The binder covered a patch on an AMP-binding enzyme from Microbispora where the exposed edge of a β-strand lies beside a helix and the loop leading into it. All structures and binding effects described here were computed, and none was measured.

Target sequence: MRGQPGGAGSPGPCGGSRFPEIADSLVIDTGQLGREGRLLLFVTLAEGAELSGELVSRLRTALRTELSPRHVPDEIHVVPGIPRTLSGKKLEVPVRKILLGTPVEKAANPDAMANPEVLAHFTPQQ

Starting minibinder, 66 residues: DAEKDLLKALTKLLLSDVSPEEKREMLRRIYEKYKDEKDSGFKVSEKGNSLKIRFSDGVRLRVPVA

The binder's third strand paired with the target's edge, its Arg60 and Arg62 making backbone hydrogen bonds along target Asp74, Ile76 and Val78. From the binder's first helix, Leu7, Thr11 and Leu14 covered target Glu50, Leu51, Val56 and Val78. Binder Phe55 lay against the target helix, and binder Asp57 formed salt bridges with the target's own Arg60 and Arg64.

Let's talk about E3D, which was predicted to hurt binding. Binder Glu3, in the first helix, had only grazed target Arg60, yet with aspartate no reliable bound arrangement emerged. Aspartate's lower helix propensity may have mattered, since so faint a contact explained little.

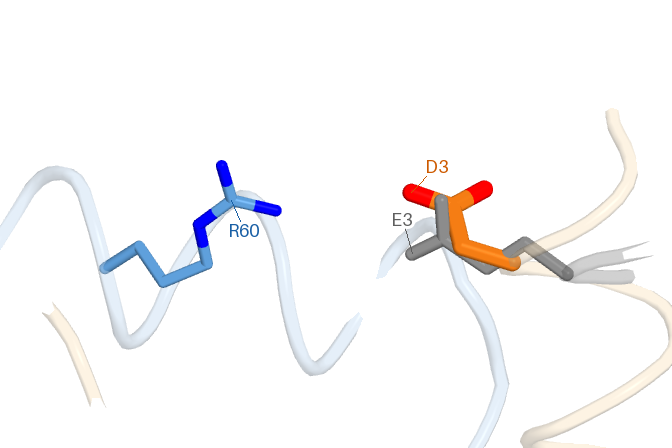
E3D is shown near target Arg60, with the old side chain in gray, the new one in orange and the target in blue. Dashes in these pictures mark polar contacts in a single prediction; a bond that most other predictions lack is treated as absent in the text.

V59Q was evaluated for its effect on binding, and the prediction was unfavorable. Valine on the binder's third strand had rested against target Arg60 and Ile76, whereas the glutamine variant could not be placed with confidence. A polar amide probably suited that largely hydrocarbon contact poorly.

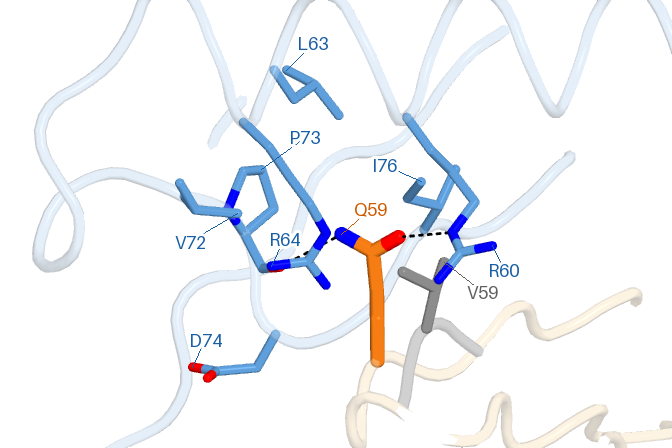
V59Q is shown among target residues including Arg60, Leu63, Arg64 and Ile76.

Once K4E, L14I and R60K were introduced together, the predicted interaction strengthened greatly. In the binder's first helix, Lys4 had lacked a steady partner, but Glu4 hydrogen-bonded to the backbone of target Gly53. Binder Ile14 kept leucine's contact with target Val78 and added Leu45. On the third strand, Lys60 preserved the backbone pairing but gave up the salt bridge to target Glu75 and sat near the like-charged target Arg38.

Elsewhere, binder Ala66 gained a backbone hydrogen bond to target His121, while binder Asp57 stopped packing against target Arg64. The gain could not be assigned to any single change, and all three were carried into the working design.

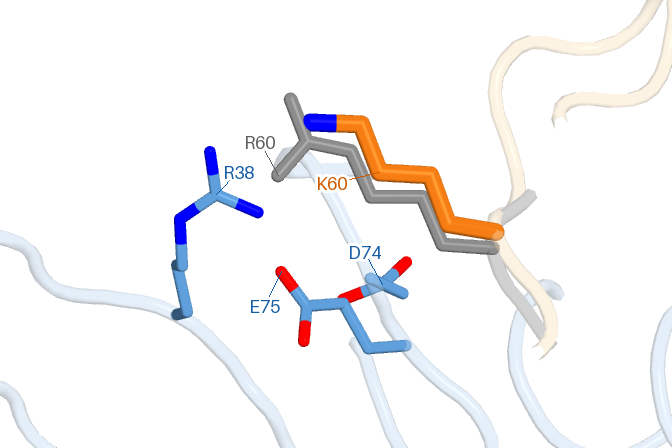
R60K is shown with target Arg38, Asp74 and Glu75.

L15M left the binder's predicted hold looser than that of the working design. Leucine in the first helix had brushed target Leu45 and Ala49, and methionine settled more fully against Leu45. However, binder Pro64 lost the contacts it now had with target Val79 and His121, and binder Ala66 lost its hydrogen bond. Those losses may have outweighed the local gain.

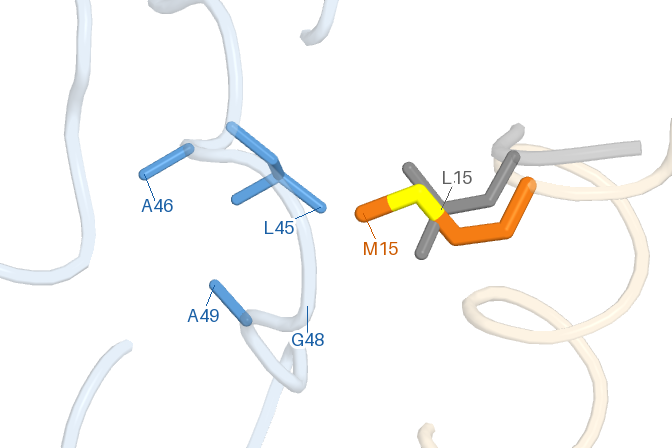
L15M is shown beside target Leu45, Ala46, Gly48 and Ala49.

F55E made the design a much weaker binder in the prediction. The ring on the binder's second strand had covered target Val56 and Arg60, and with glutamate no dependable complex was found. Although an acid might pair with arginine, it probably could not replace a broad nonpolar face against valine.

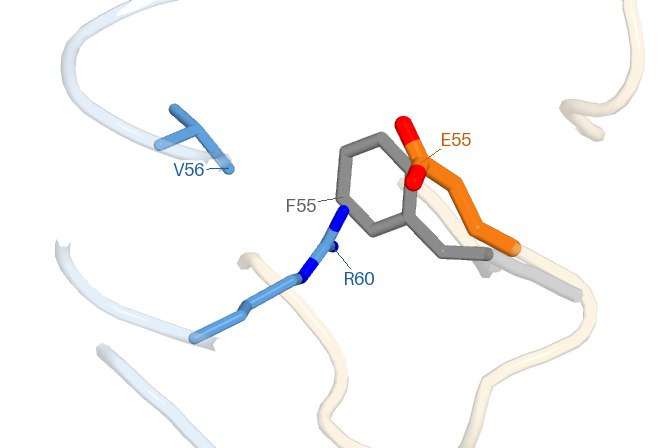
F55E is shown with target Val56 and Arg60.

Consider E4R, which was predicted to hurt binding badly. Binder Glu4 had bonded to the backbone of target Gly53, while arginine left the binder without a convincing placement. That glycine lies at the start of a target helix, where free backbone NH groups generally welcome a negative hydrogen-bond acceptor. Arginine presumably offered the opposite chemistry.

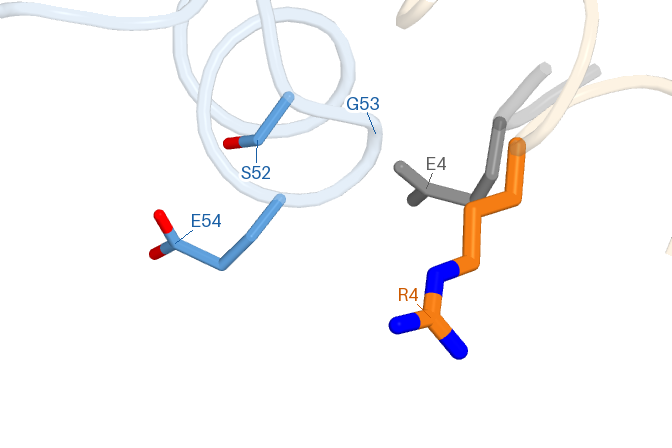
E4R is shown beside target Ser52, Gly53 and Glu54.

P64D was assessed, and the computed effect on binding was unfavorable. Proline in the binder's third strand had packed against target Val79 and His121, whereas aspartate only skimmed target Val78, His121 and Gln125. The rigid, nonpolar ring probably fitted this surface better than a charge that prefers water.

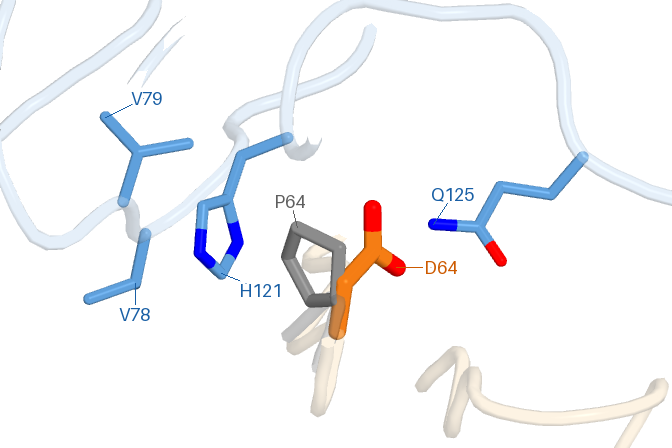
P64D is shown with target Val78, Val79, His121 and Gln125.

Once L61M was introduced, the modelled interaction weakened. Leucine on the third strand had contacted target Ile76, and methionine reached target Leu51, Val56 and Val78 as well. Meanwhile, binder Pro64 lost target Val79, and binder Ala66 lost its bond to target His121. The longer side chain may have touched more residues at the cost of unseating the strand's end.

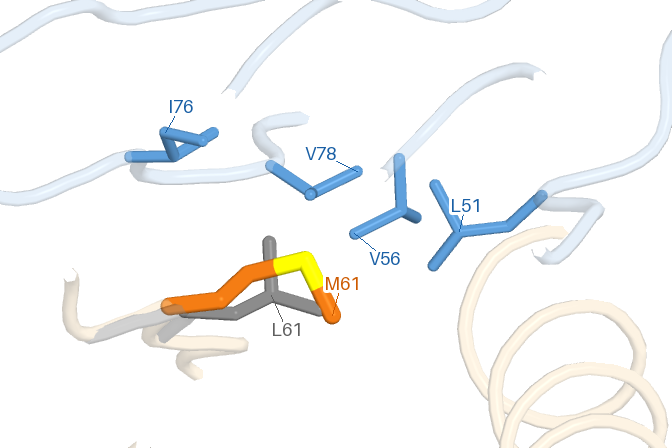
L61M is shown among target Leu51, Val56, Ile76 and Val78.

E4L left the predicted grip on the target far looser. Leucine's side chain could not accept the hydrogen bond that binder Glu4 took from target Gly53, and the variant had no well-defined binding mode. Together with E4R, this suggested that glutamate contributed something of its own, beyond removing a positive charge.

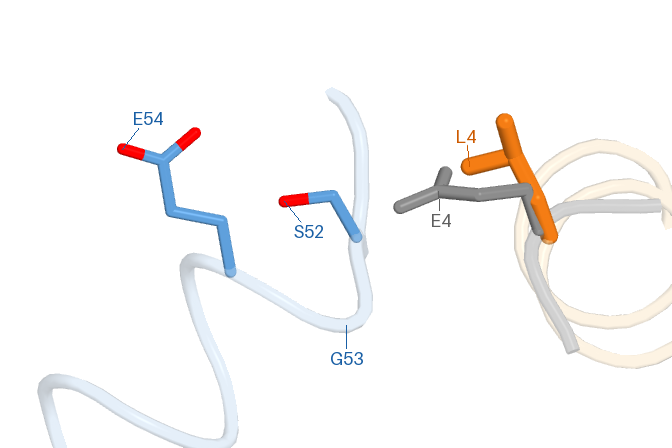
E4L is shown beside target Ser52, Gly53 and Glu54.

E3D, now made in the working design, yielded a much weaker predicted binder. Binder Glu3 had only a glancing contact with target Gly53, and aspartate again left the complex uncertain. An effect on the start of the binder's helix remained plausible, but the contacts did not establish one.

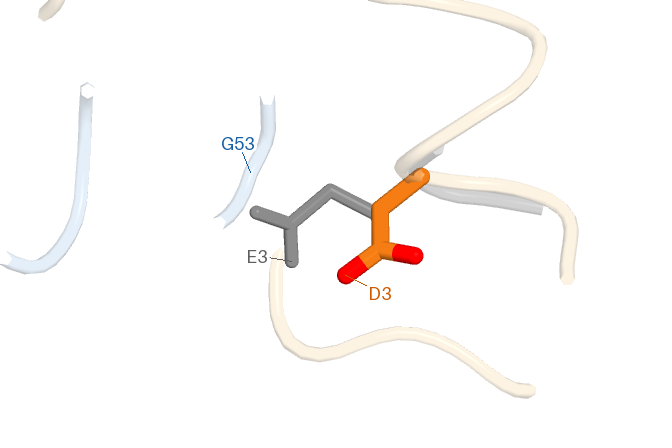
E3D is shown near target Gly53.

Let's turn to V63A, which was predicted to hurt binding severely. Both valine and alanine at this third-strand position made only marginal contact with target Val78. Even so, binder Ile14 lost target Leu45, and binder Pro64 lost target Val79 and His121. Valine, which favors strands, may have braced the binder so that these other residues met the target.

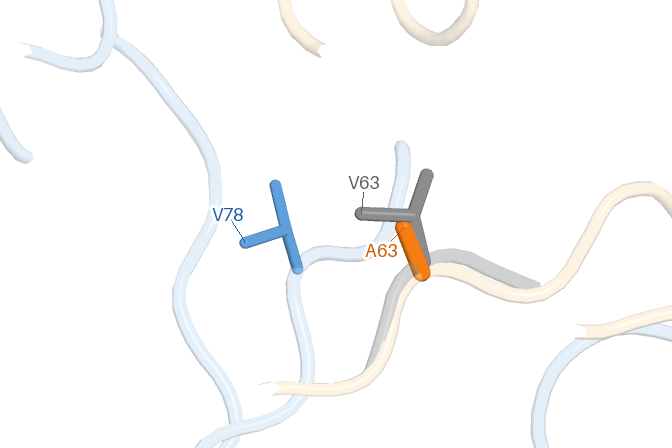
V63A is shown with target Val78.

F55Y was evaluated, and the predicted effect on binding was favorable. Tyrosine covered target Val56 and Arg60 as phenylalanine had. Binder Asp57 regained its packing against target Arg64 and binder Arg62 gained a hydrogen bond to target Gln125, although binder Ala66 lost its bond to target His121. No partner was evident for the new hydroxyl, so the benefit may have come from a small shift in seating with the aromatic face preserved. F55Y joined the working design.

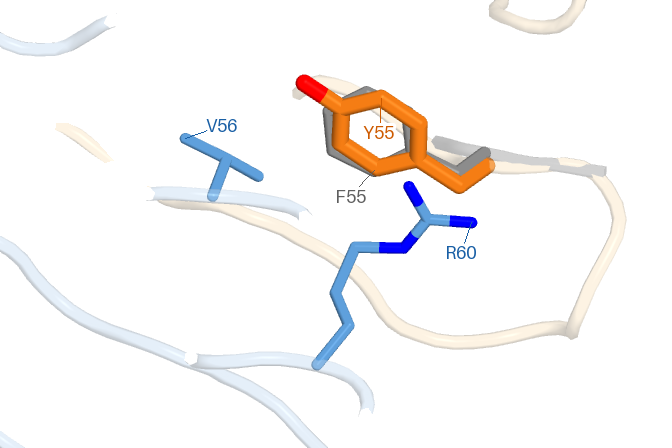
F55Y is shown with target Val56 and Arg60.

With L7D in place, the predicted interaction weakened sharply. Leucine in the first helix had nestled against target Leu51, Ser52 and Val56. The variant bound in a different orientation, with Asp7 forming a salt bridge to target Arg70 and a hydrogen bond and packing contact with target His71. The original, largely nonpolar site probably could not accommodate a buried charge.

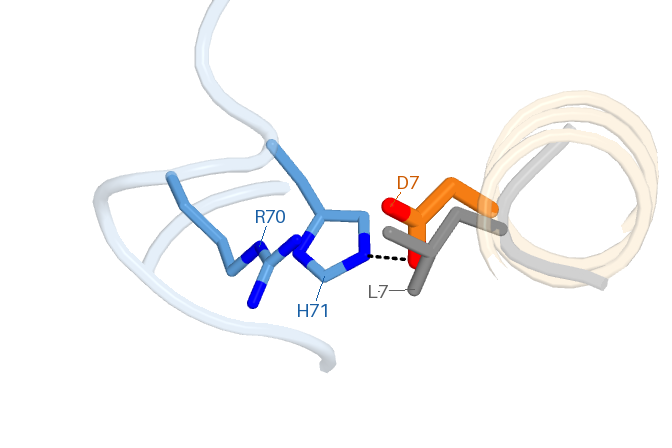
L7D is shown with target Arg70 and His71, the old binder laid onto the new pose.

R62P left the binder's computed hold far looser. Despite lying near the positive target Arg38, binder Arg62 had made a salt bridge to target Glu75, packed against His77, bonded to Gln125 and paired its backbone with Ile76 and Val78. Proline gave no trustworthy complex. Lacking a backbone NH, it likely broke the strand pairing as well as removing the side-chain contacts.

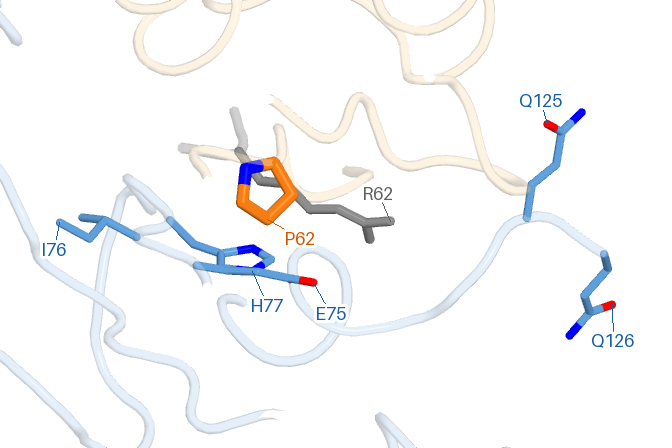
R62P is shown with target residues including Glu75, Ile76, His77 and Gln125.

K60Y, L61E and R62Y together produced a much weaker predicted binder. The original trio had paired with the target's edge strand and lain against its Glu75, Ile76 and His77, but the variant could not be positioned reliably. Placing an acid against target Ile76 and losing the salt bridge to target Glu75 were both plausible causes, which this variant could not separate.

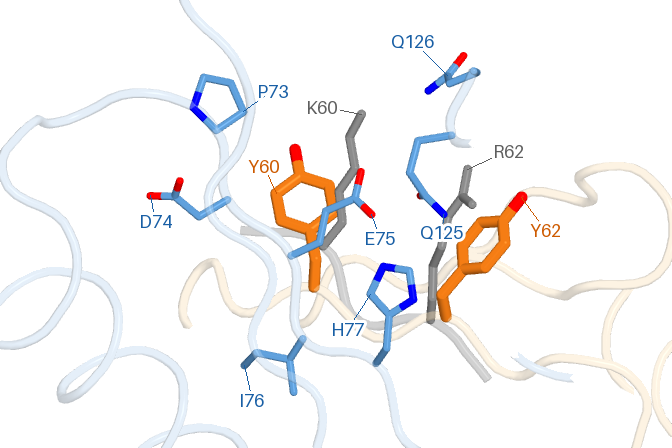
R62Y and K60Y are shown along target Pro73 to His77, the variant laid onto the earlier design's pose.

Consider L15R, E25R and E46L, which together left predicted binding about the same. Binder Leu15 had grazed target Ala49, and Arg15 hydrogen-bonded to the backbones of target Ala46 and Ala49. Binder positions 25, in the second helix, and 46, in the first strand, had no steady target contact before or after. Binder Arg62 lost its bond to target Gln125, perhaps offsetting the new bonds. These changes were not kept.

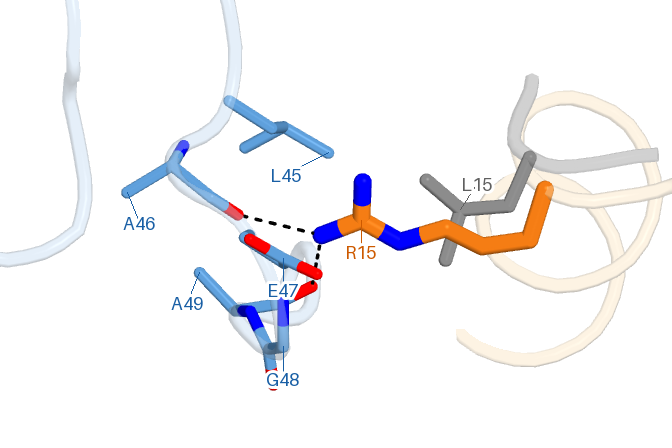
L15R is shown beside target Leu45 to Ala49.

E3Y was examined, and the prediction for binding was strongly unfavorable. Binder Glu3 had scarcely reached target Gly53, yet tyrosine left the bound arrangement unresolved. As with aspartate, the contacts did not explain the loss, although both replacements favor helices less than glutamate does.

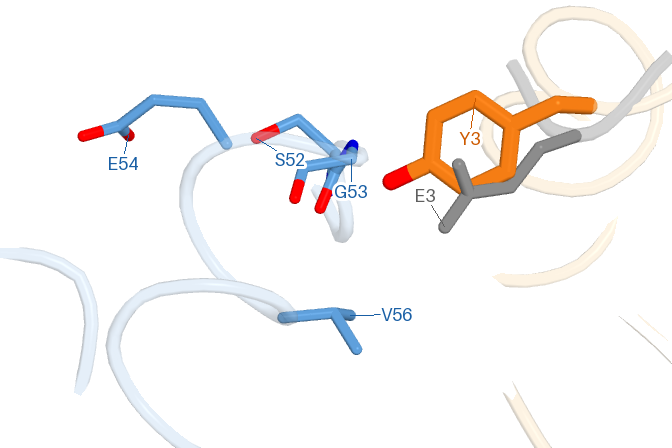
E3Y is shown with target Ser52, Gly53, Glu54 and Val56, the variant laid onto the earlier design's pose.

Once A66S was introduced, the computed interaction weakened. The binder's terminal alanine had rested against target His121, which serine hardly touched. The hydroxyl's preference for water may have drawn it away from the ring.

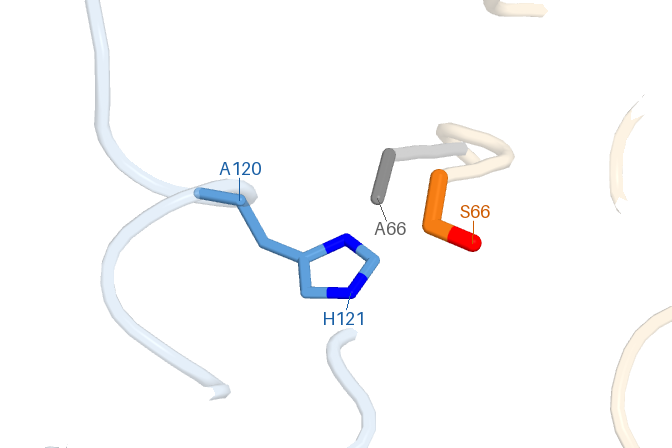
A66S is shown with target Ala120 and His121.

V65Y left the predicted hold far looser than that of the working design. Valine in the binder's tail had only brushed target His121, and with tyrosine no clear placement emerged. The large ring might have disturbed the neighboring binder Pro64 and Ala66, but the contacts alone gave no explanation.

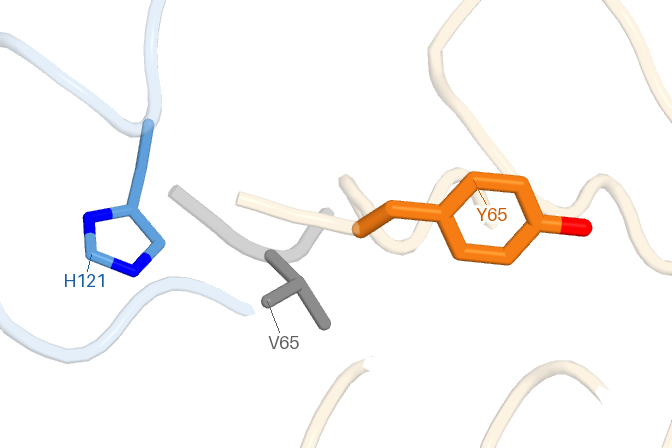
V65Y is shown near target His121, the variant laid onto the earlier design's pose.

The best design overall carried K4E, L14I, F55Y and R60K. It was predicted to bind far better than the starting design, and its interface was modelled with confidence.

Final sequence: DAEEDLLKALTKLILSDVSPEEKREMLRRIYEKYKDEKDSGFKVSEKGNSLKIRYSDGVKLRVPVA

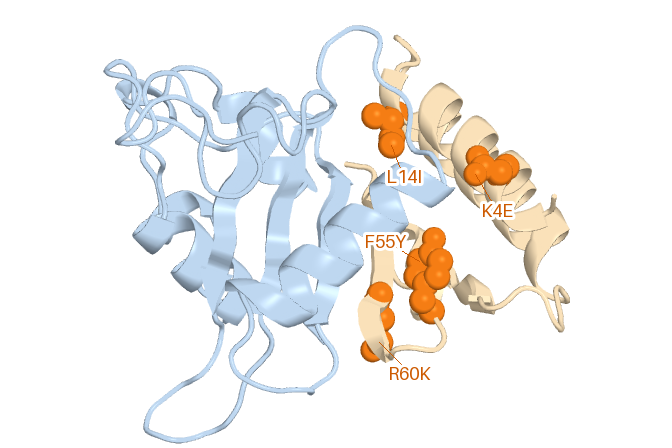
The whole final complex is shown with the target in pale blue, the binder in pale orange and the side chains changed by K4E, L14I, F55Y and R60K as orange spheres.

The predictions favored a binder that paired its third strand with target Asp74, Ile76 and Val78 and flanked that pairing with nonpolar packing. Along the binder's strand, this meant hydrophobic Val59, Leu61, Val63 and Pro64, with Lys60 and Arg62 supplying the backbone bonds and the arginine also reaching target Glu75, His77 and Gln125. In the first helix, it meant an acidic hydrogen-bond acceptor at position 4 for target Gly53 and a hydrophobic Leu7 for target Leu51 and Val56. Position 55 called for an aromatic ring over target Val56 and Arg60, with tyrosine preferred, and position 66 did better with alanine than serine against target His121. Binder Thr11, Ile14 and Asp57 also carried contacts, although none was varied alone.

The predictions disfavored charged or polar replacements at binder positions 7, 59 and 64, an acid at 55, and proline at 62. They also argued for keeping binder Glu3, Val63 and Val65, where light contact did not mean freedom to substitute. Methionine at 15 or 61 added local packing yet lowered predicted binding while contacts near the binder's end were lost, so a new contact was best judged alongside the rest of the interface.